User: What surface of the bacterial RNA-binding protein KhpA does this antibody Fv cover?

Target: MKDFVEYAVRALVDLPDEVSVEETVGEHEMAYRVKVHPTDLGKVIGRQGRTIQSLRGLLSGAAARQGKRGALELIEPPEGVPSGNGIAAS

Starting Fv: VH: QVQLVQSGAEVKKPGSSVKVSCKASGYNFIYYVISWVRQAPGQGLEWIGGISALDDETNYNAKFQGRVTITVDKSTTTAYMELSSLRSEDTAVYFCARLYQQEFFSPLEVWGQGTTVTVSS VL: DIQMTQSPSSLSASVGDRVTITCKASQSINNDLAWYQQKPGKAPKFLIYAADKLASGVPDRFSGSGSGTDFTLTISSLQPEDFATYFCQQYNSLSLTFGQGTKLEIK

Predicted complex (target, then binder):
């Protein structure tokens, strides 16, 4: 499942080397935390969220074959991005 | 701490427009969607629409399509909802909310305090 | 649109009671279901997502269950501060919809 998620996300983005996927497998859930370069976030989400929703659908179907729920979350970029609290930077 | 602060109450005449603001703070504004929800007196919650601050993509409830415009100003981290051709049925408390995830298929995690809009002759 | 129907419309209970509120979707929403608590004059408060996951800071006396079309919110031991109206909400489609609400009154 991790390899599937990673392969699909790498195929969607311009910076595949910035993709990371963390898998957590529990008794009832398979969870995937996905990080991409900030400029690629929209490519994984897709118009109206259709791309990420399709990926979640495939993941849920595959996880169900193992008797588990699938979950996928995009991780906010970890770098110290300047606050958006109205601070105008030129 | 994530906070959404809305503009004050509005009293409007039928046929006019209202523009409600929602100032966001405490998070990276461009990575989250802002949605707008209203609640008429004694009624439930009704989703109006939302906007991705990443690319300005909007999605509207078909009921409001053509009367609502949702926008963002990234330099002030503020979202706006403008509703035109107001009717008495538009009397409600209007809430902005930031979504839990960075995309539209998501629950509404953080809510503004609400803005009362009253439409009367 | 996916219609969300809550039951009951209102109920009264005593402190310490176990309370159950139900929510039914007009079509399968998998587990894309959230619960909110709203007190009079306040914005809704996010309680539960993914049908059964607690939001940060929510007491563990709150729990959710269900998938597909039938969902349940349970308060295991009712506290005085739990007096509120509770809403379910689906996010399986772009047209987000809410249940009509359940008013919980504490005797």
């Amino acid at each position: 499942m991790k390899d599937f998620v990673e392969y699909a996300v790498r195929a969607l983005v311009d910076l595949p080397d910035e993709v990371s996927v963390e898998e957590t497998v529990g008794e009832h859930e398979m969870a995937y935390r996905v990080k991409v370069h900030p400029t690629d976030l929209g490519k994984v989400i897709g118009r109206q969220g259709r791309t990420i929703q399709s990926l979640r659908g495939l993941l849920s179907g595959a996880a169900a074959r193992q008797g588990k729920r699938g979950a996928l979350e995009l991780i906010e970029p970890p770098e110290g991005v300047p606050s958006g609290n109205g601070i105008a930077a030129s | 701490q994530v906070q959404l602060v809305q503009s004050g109450a509005e009293v409007k005449k039928p046929g006019s427009s209202v523009k409600v603001s929602c100032k966001a703070s405490g998070y990276n504004f461009i990575y989250y969607v802002i949605s707008w929800v209203r609640q008429a007196p004694g009624q439930g919650l009704e989703w109006i629409g939302g906007i991705s601050a990443l690319d300005d993509e909007t999605n509207y409830n078909a009921k409001f399509q053509g009367r609502v415009t949702i926008t963002v100003d990234k330099s002030t981290t503020t979202a706006y909802m403008e509703l035109s051709s107001l009717r008495s049925e538009d009397t409600a408390v209007y809430f902005c909310a930031r979504l839990y995830q960075q995309e539209f298929f998501s629950p509404l995690e953080v809510w503004g305090q609400g803005t009362t809009v009253t439409v009367s002759s | 649109d996916i219609q969300m129907t809550q039951s009951p419309s209102s109920l009264s209970a005593s402190v310490g009671d176990r309370v159950t509120i139900t929510c039914k979707a007009s079509q399968s929403i998998n587990n894309d279901l959230a619960w909110y608590q709203q007190k009079p004059g306040k914005a809704p408060k996010f309680l539960i997502y993914a049908a059964d996951k607690l939001a940060s800071g929510v007491p563990d006396r709150f729990s959710g269950s269900g998938s597909g079309t039938d969902f349940t919110l349970t308060i295991s031991s009712l506290q005085p501060e739990d007096f509120a109206t509770y809403f379910c909400q689906q996010y399986n489609s772009l047209s987000l919809t809410f249940g009509q609400g359940t008013k919980l009154e504490i005797k």

Advisor: It spans helices bearing L41, I45 and R56, the Q48 loop, strand residues E29 and R69, and the loop at E76. Target residues have no prefix; H: and L: mark the binder's heavy and light chains, each numbered sequentially. Structures and binding outcomes alike are computed, not measured.

User: If H:Y31T and L:D52L were made, would binding suffer?

Advisor: Yes, predicted binding would suffer. In the starting design, H:Y31 rests against P38 and E76, and L:D52 forms a salt bridge with R69. Losing the ring or the charge could be costly, but the variant cannot be placed reliably, so its contacts are unknown. The start remains the running best.

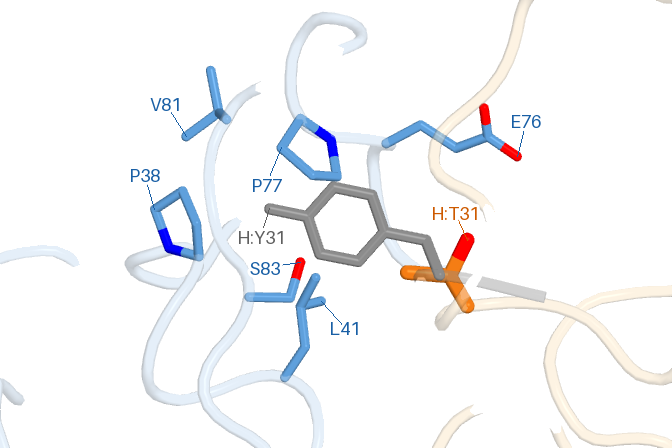
H:Y31T near P38 and E76, with the old side chain gray, the new one orange and target residues blue. Throughout, dashed lines are the polar contacts of just the one model drawn; a bond that most other predictions lack is treated as absent in the text.

User: Does H:L54I with L:N31Y favour binding or disfavour it?

Advisor: The prediction favours it, and both substitutions carry forward. H:I54 trades packing on L41 for a light touch on G42 and I45. L:Y31 lies against R69 as the asparagine does, and L:N30 gains a hydrogen bond to S60. A ring may offer arginine a broader surface, though this step cannot apportion credit.

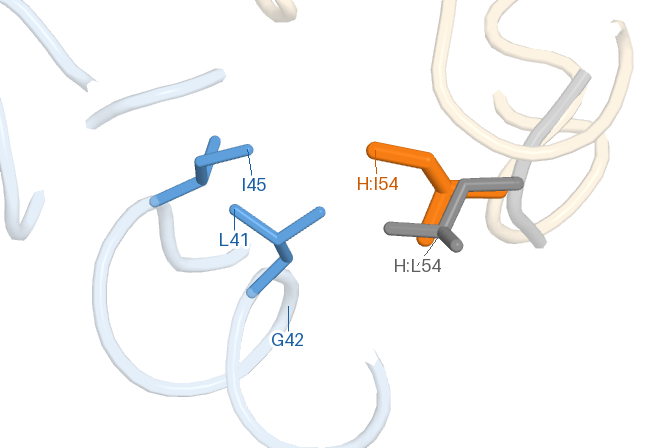
H:L54I beside target L41, G42 and I45.

User: Is binding impaired by H:Y27R and H:F105L?

Advisor: Yes, severely in the model, so neither is kept. H:R27 swaps a faint I87 contact for a backbone hydrogen bond to E79 and packing on G80. H:F105 covers G49 and Q53, whereas leucine reaches only Q53. The binder shifts, gaining polar contacts elsewhere but separating H:Y32 from E76 and H:E103 from I45, apparently a poor exchange.

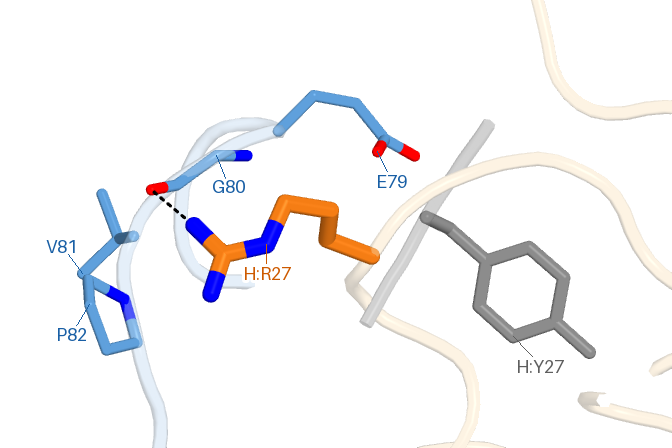
H:Y27R near target E79 and G80, with the old binder laid onto the new pose.

User: If H:N28T were made, would binding suffer?

Advisor: No, it is predicted to hold steady. The asparagine grazes V81 and I87, while threonine hydrogen-bonds to E76. However, the pose shifts and L:N30 loses its bond to S60, perhaps cancelling the gain. The running best is unchanged.

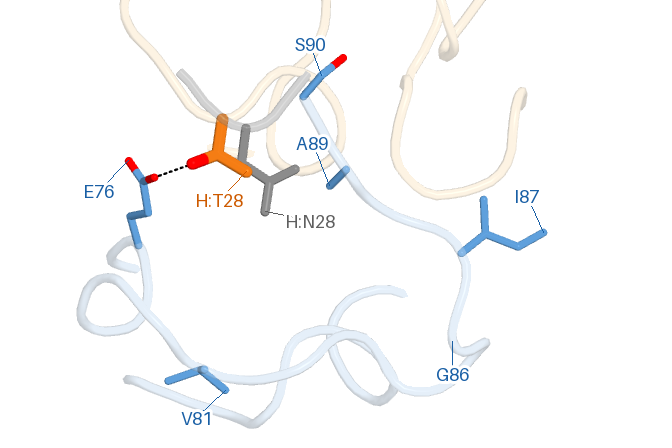
H:N28T among target E76, V81 and I87.

User: Do H:S52L and H:F104W favour binding or disfavour it?

Advisor: They favour predicted binding and join the running best. Neither old side chain contacts the target consistently; now H:L52 brushes I45, and H:W104 skims I45, Q48 and G49. Elsewhere, H:Q102 settles against E76 and the L:N92 backbone bonds to Q53, while the S60 bond goes. Added hydrophobic bulk may fill space around I45.

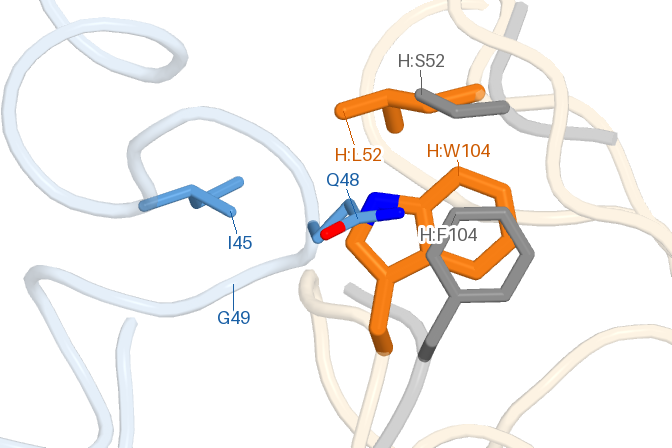
H:F104W and H:S52L by target I45, Q48 and G49.

User: Is binding impaired by H:N28M with L:Y31V?

Advisor: Yes, predicted binding is greatly impaired, and both are dropped. H:N28 only grazes E76, whereas L:Y31 lies against R69, so losing the ring is a plausible cause. The variant's placement is too uncertain to confirm that.

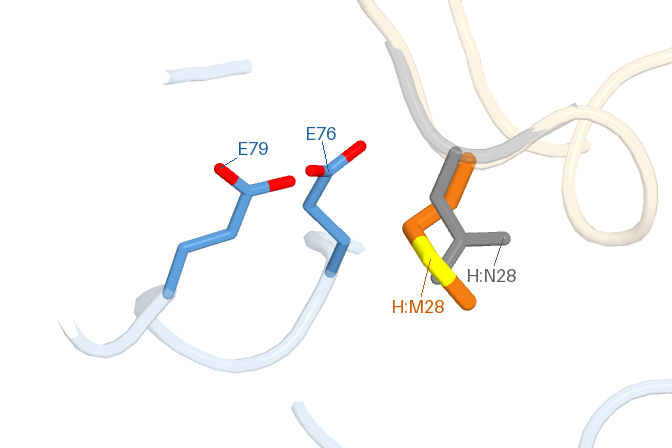
H:N28M near target E76 and E79, with the variant laid onto the earlier pose.

User: If H:Y31D and H:E103M were made, would binding suffer?

Advisor: Yes, modelled binding would suffer, so the running best stands. H:Y31 covers P38, E76 and P77; aspartate instead meets L41 and hydrogen-bonds to S83. H:M103 touches I52 and R56 but lacks the glutamate's I45 contact and R56 salt bridge. Either loss might outweigh the contacts gained elsewhere with Q48 and E73.

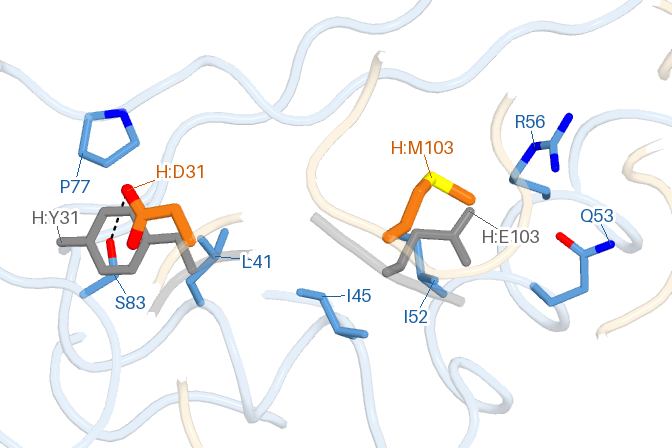
H:Y31D and H:E103M with target L41, I52, R56 and S83.

User: Do H:G26P and H:Y100G favour binding or disfavour it?

Advisor: Neither, the prediction suggests, and they are not kept. H:G26 brushes A89 and S90, and H:Y100 brushes E73, while their replacements make no lasting contact. Such marginal touches probably contribute little.

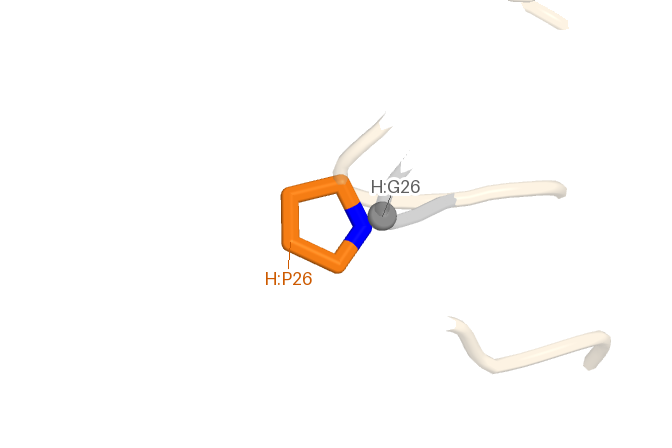
H:G26P, with no target residue close enough to draw.

User: Is binding impaired by H:Y31F and H:E103D?

Advisor: No, it is preserved in the model. H:F31 keeps P38 and meets L41 in place of E76 and P77. H:D103 retains the packing on I45 and I52 and the R56 salt bridge, and L:N30 regains S60. Conserving the ring and the charge seems sufficient here, but the running best stays as it is.

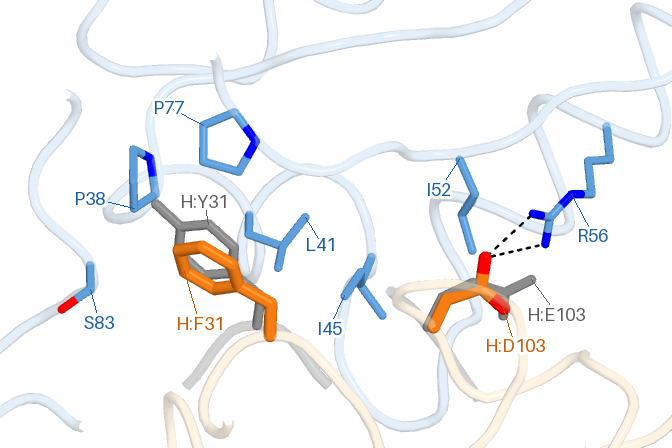
H:Y31F and H:E103D with target P38, L41, I45, I52 and R56.

User: If H:Q102L were made, would binding suffer?

Advisor: No, predicted binding would actually improve, so it carries forward. Glutamine lies against I75 and E76; leucine keeps E76 and reaches L41. This lone substitution earns the credit, probably because a nonpolar side chain suits L41 and avoids the cost of burying an amide.

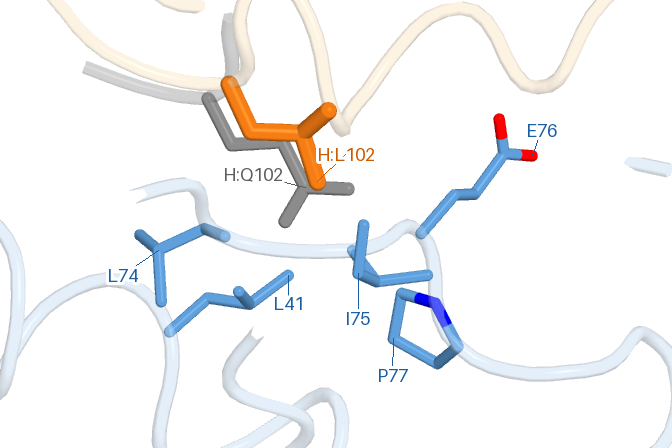
H:Q102L among target L41, I75 and E76.

User: Does H:E57Y favour binding or disfavour it?

Advisor: It disfavours computed binding, so H:E57 stays. The glutamate rests on R47 and hydrogen-bonds to the Q48 backbone. Tyrosine touches both residues but loses that bond, suggesting that this loop rewards a well-placed acceptor over bulk.

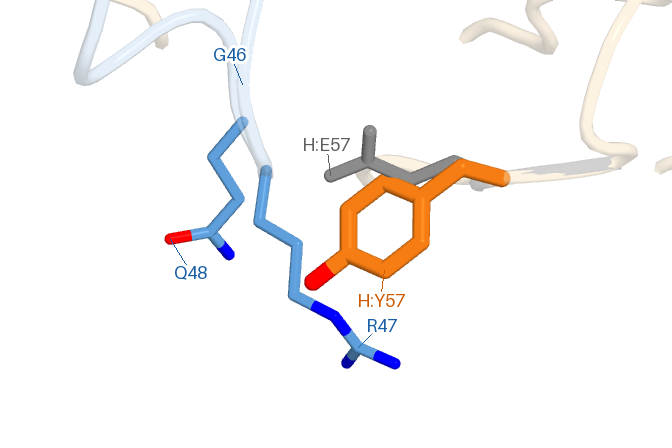
H:E57Y beside target R47 and Q48.

User: Is binding impaired by H:L102Q with L:Y31N?

Advisor: Yes, heavily, according to the prediction, and neither reversion is kept. H:Q102 still meets L41 and E76, and L:N31 still meets R69, so the contact partners don't explain the drop. It does agree with the earlier gains on introducing leucine and tyrosine.

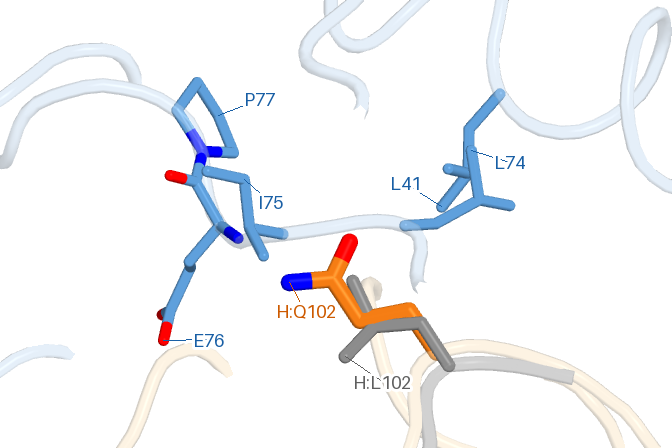
H:L102Q near target L41 and E76.

User: If H:N59S and L:A50E were made, would binding suffer?

Advisor: Yes, it is expected to suffer, and both are discarded. H:S59 turns a faint Q48 contact into a hydrogen bond. L:E50 keeps the backbone bond to R69 but brings negative charge near E29. That repulsion, with packing lost at P38 and between L:L94 and Q48, may outweigh the new bonds to Q48.

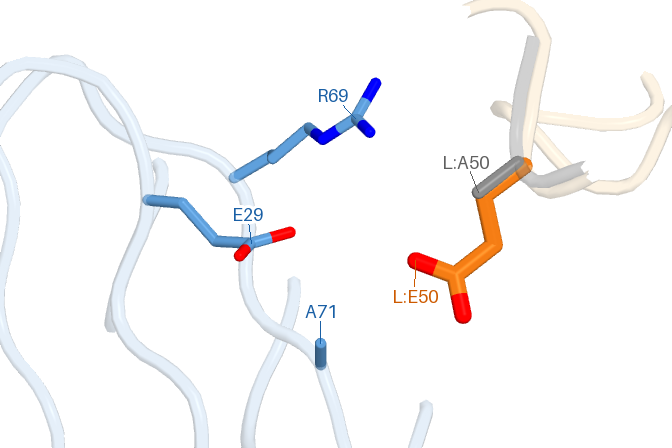
L:A50E near target E29 and R69.

User: Do H:W104Q and L:Y31P favour binding or disfavour it?

Advisor: They disfavour it in the model, leaving the running best unchanged. H:Q104 skims the same residues as tryptophan, and L:P31 still meets R69. Both offer less surface, however, and H:L102 loses L41. New contacts with the target's tail apparently fail to compensate.

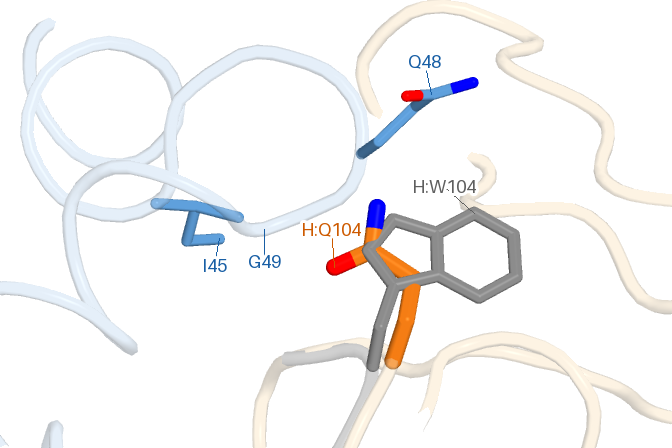
H:W104Q by target I45, Q48 and G49.

User: Is binding impaired by H:Y100R and H:E103Q?

Advisor: Not at all; predicted binding is enhanced, and both carry forward. Where tyrosine only grazes E73, H:R100 forms a salt bridge. H:Q103 gives up the R56 salt bridge but keeps I45 and I52 and adds L74. H:Q101 now meets E73 and bonds to the L74 backbone, and H:L102 reaches L74. Engaging this strand seems to outweigh the packing that H:Y32 loses on E76 and H:I54 on L41.

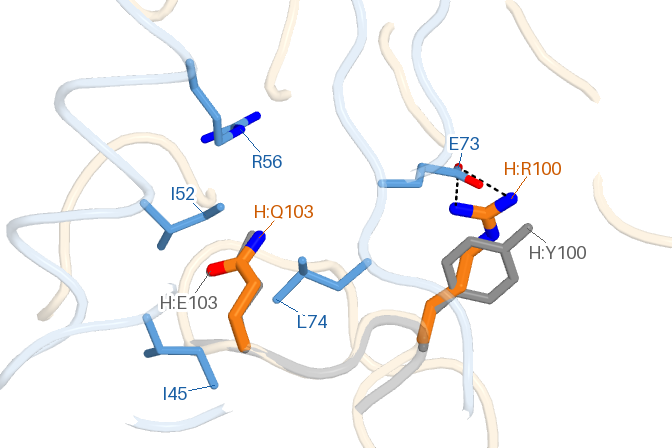
H:E103Q and H:Y100R with target I45, R56, E73 and L74.

User: If H:L52V and L:K53P were made, would binding suffer?

Advisor: Yes, computed binding would suffer, so neither stays. The shorter H:V52 loses its light touch on I45. L:P53 rests on R69, removing the lysine's like-charge encounter there but also its E29 salt bridge. The L:A50 backbone bond to R69 disappears too, perhaps because proline reshapes the loop, and packing on P38 and L41 recedes.

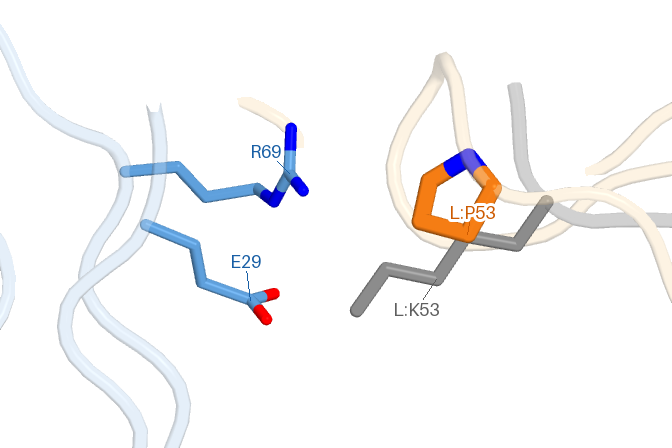
L:K53P beside target E29 and R69.

User: Do L:Y31R and L:Y91H favour binding or disfavour it?

Advisor: They disfavour predicted binding and are dropped. L:R31 still lies against R69, but now sets positive charge beside positive charge, while L:H91 loses the tyrosine's slight contact with R56. H:Q101 and H:L102 also let go of the strand at E73 and L74, which may add to the cost.

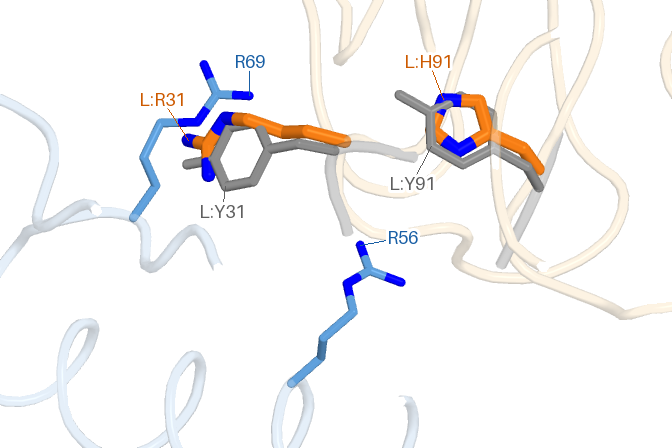
L:Y31R and L:Y91H near target R56 and R69.

User: Is binding impaired by L:D32G with L:L94T?

Advisor: Yes, it is impaired in the prediction, and the running best stands. L:T94 keeps the leucine's contact with Q48, but glycine removes the L:D32 salt bridge to R56. H:Q101 bonds to R56 instead of the L74 backbone, H:L102 leaves L74, and L:N92 loses Q53. The missing charge is a likely cause, though it isn't isolated.

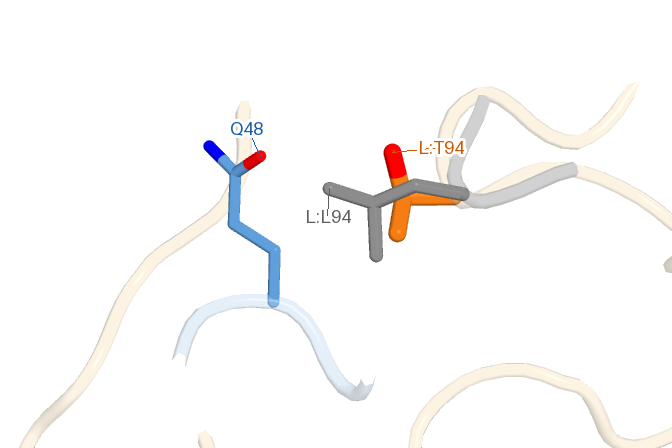
L:L94T beside target Q48.

User: Which design is best overall, and what does this target want?

Advisor: The best carries H:S52L, H:L54I, H:Y100R, H:Q102L, H:E103Q, H:F104W and L:N31Y. It is predicted to bind far better than the start, with a confidently modelled interface.

Final Fv: VH: QVQLVQSGAEVKKPGSSVKVSCKASGYNFIYYVISWVRQAPGQGLEWIGGILAIDDETNYNAKFQGRVTITVDKSTTTAYMELSSLRSEDTAVYFCARLRQLQWFSPLEVWGQGTTVTVSS VL: DIQMTQSPSSLSASVGDRVTITCKASQSINYDLAWYQQKPGKAPKFLIYAADKLASGVPDRFSGSGSGTDFTLTISSLQPEDFATYFCQQYNSLSLTFGQGTKLEIK

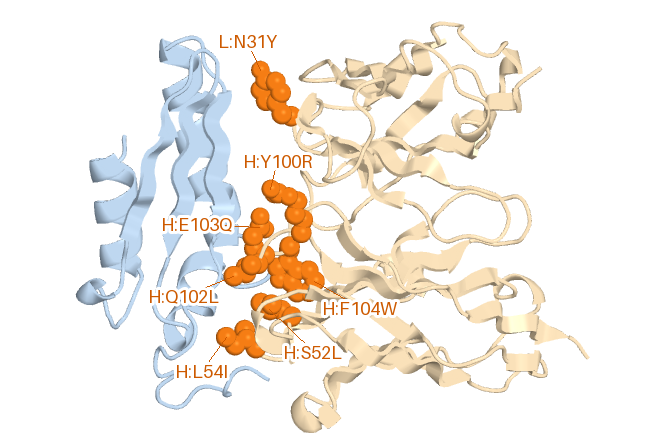
The whole final complex, with the target pale blue, the binder pale orange and side chains that differ from the start as orange spheres.

The predictions favour a third heavy-chain loop that spans the hydrophobic patch of L41, I45, I52 and L74. That means leucine at H:102, glutamine packing at H:103, and aromatic bulk at H:104 and H:105 near G49. Alongside, H:R100 pairs with E73 and H:Q101 bonds to the L74 backbone. Among the gains, only H:Q102L is isolated; the rest come in pairs.

Around that centre, they favour rings at H:31 against P38 and at L:31 against R69, a hydrogen-bond acceptor at H:57 for the Q48 backbone, and complementary charges: L:D32 for R56, L:D52 for R69 and L:K53 for E29. They argue against replacing those rings with smaller, non-aromatic side chains, removing those light-chain salt bridges, or adding negative charge near E29 or positive charge near R69.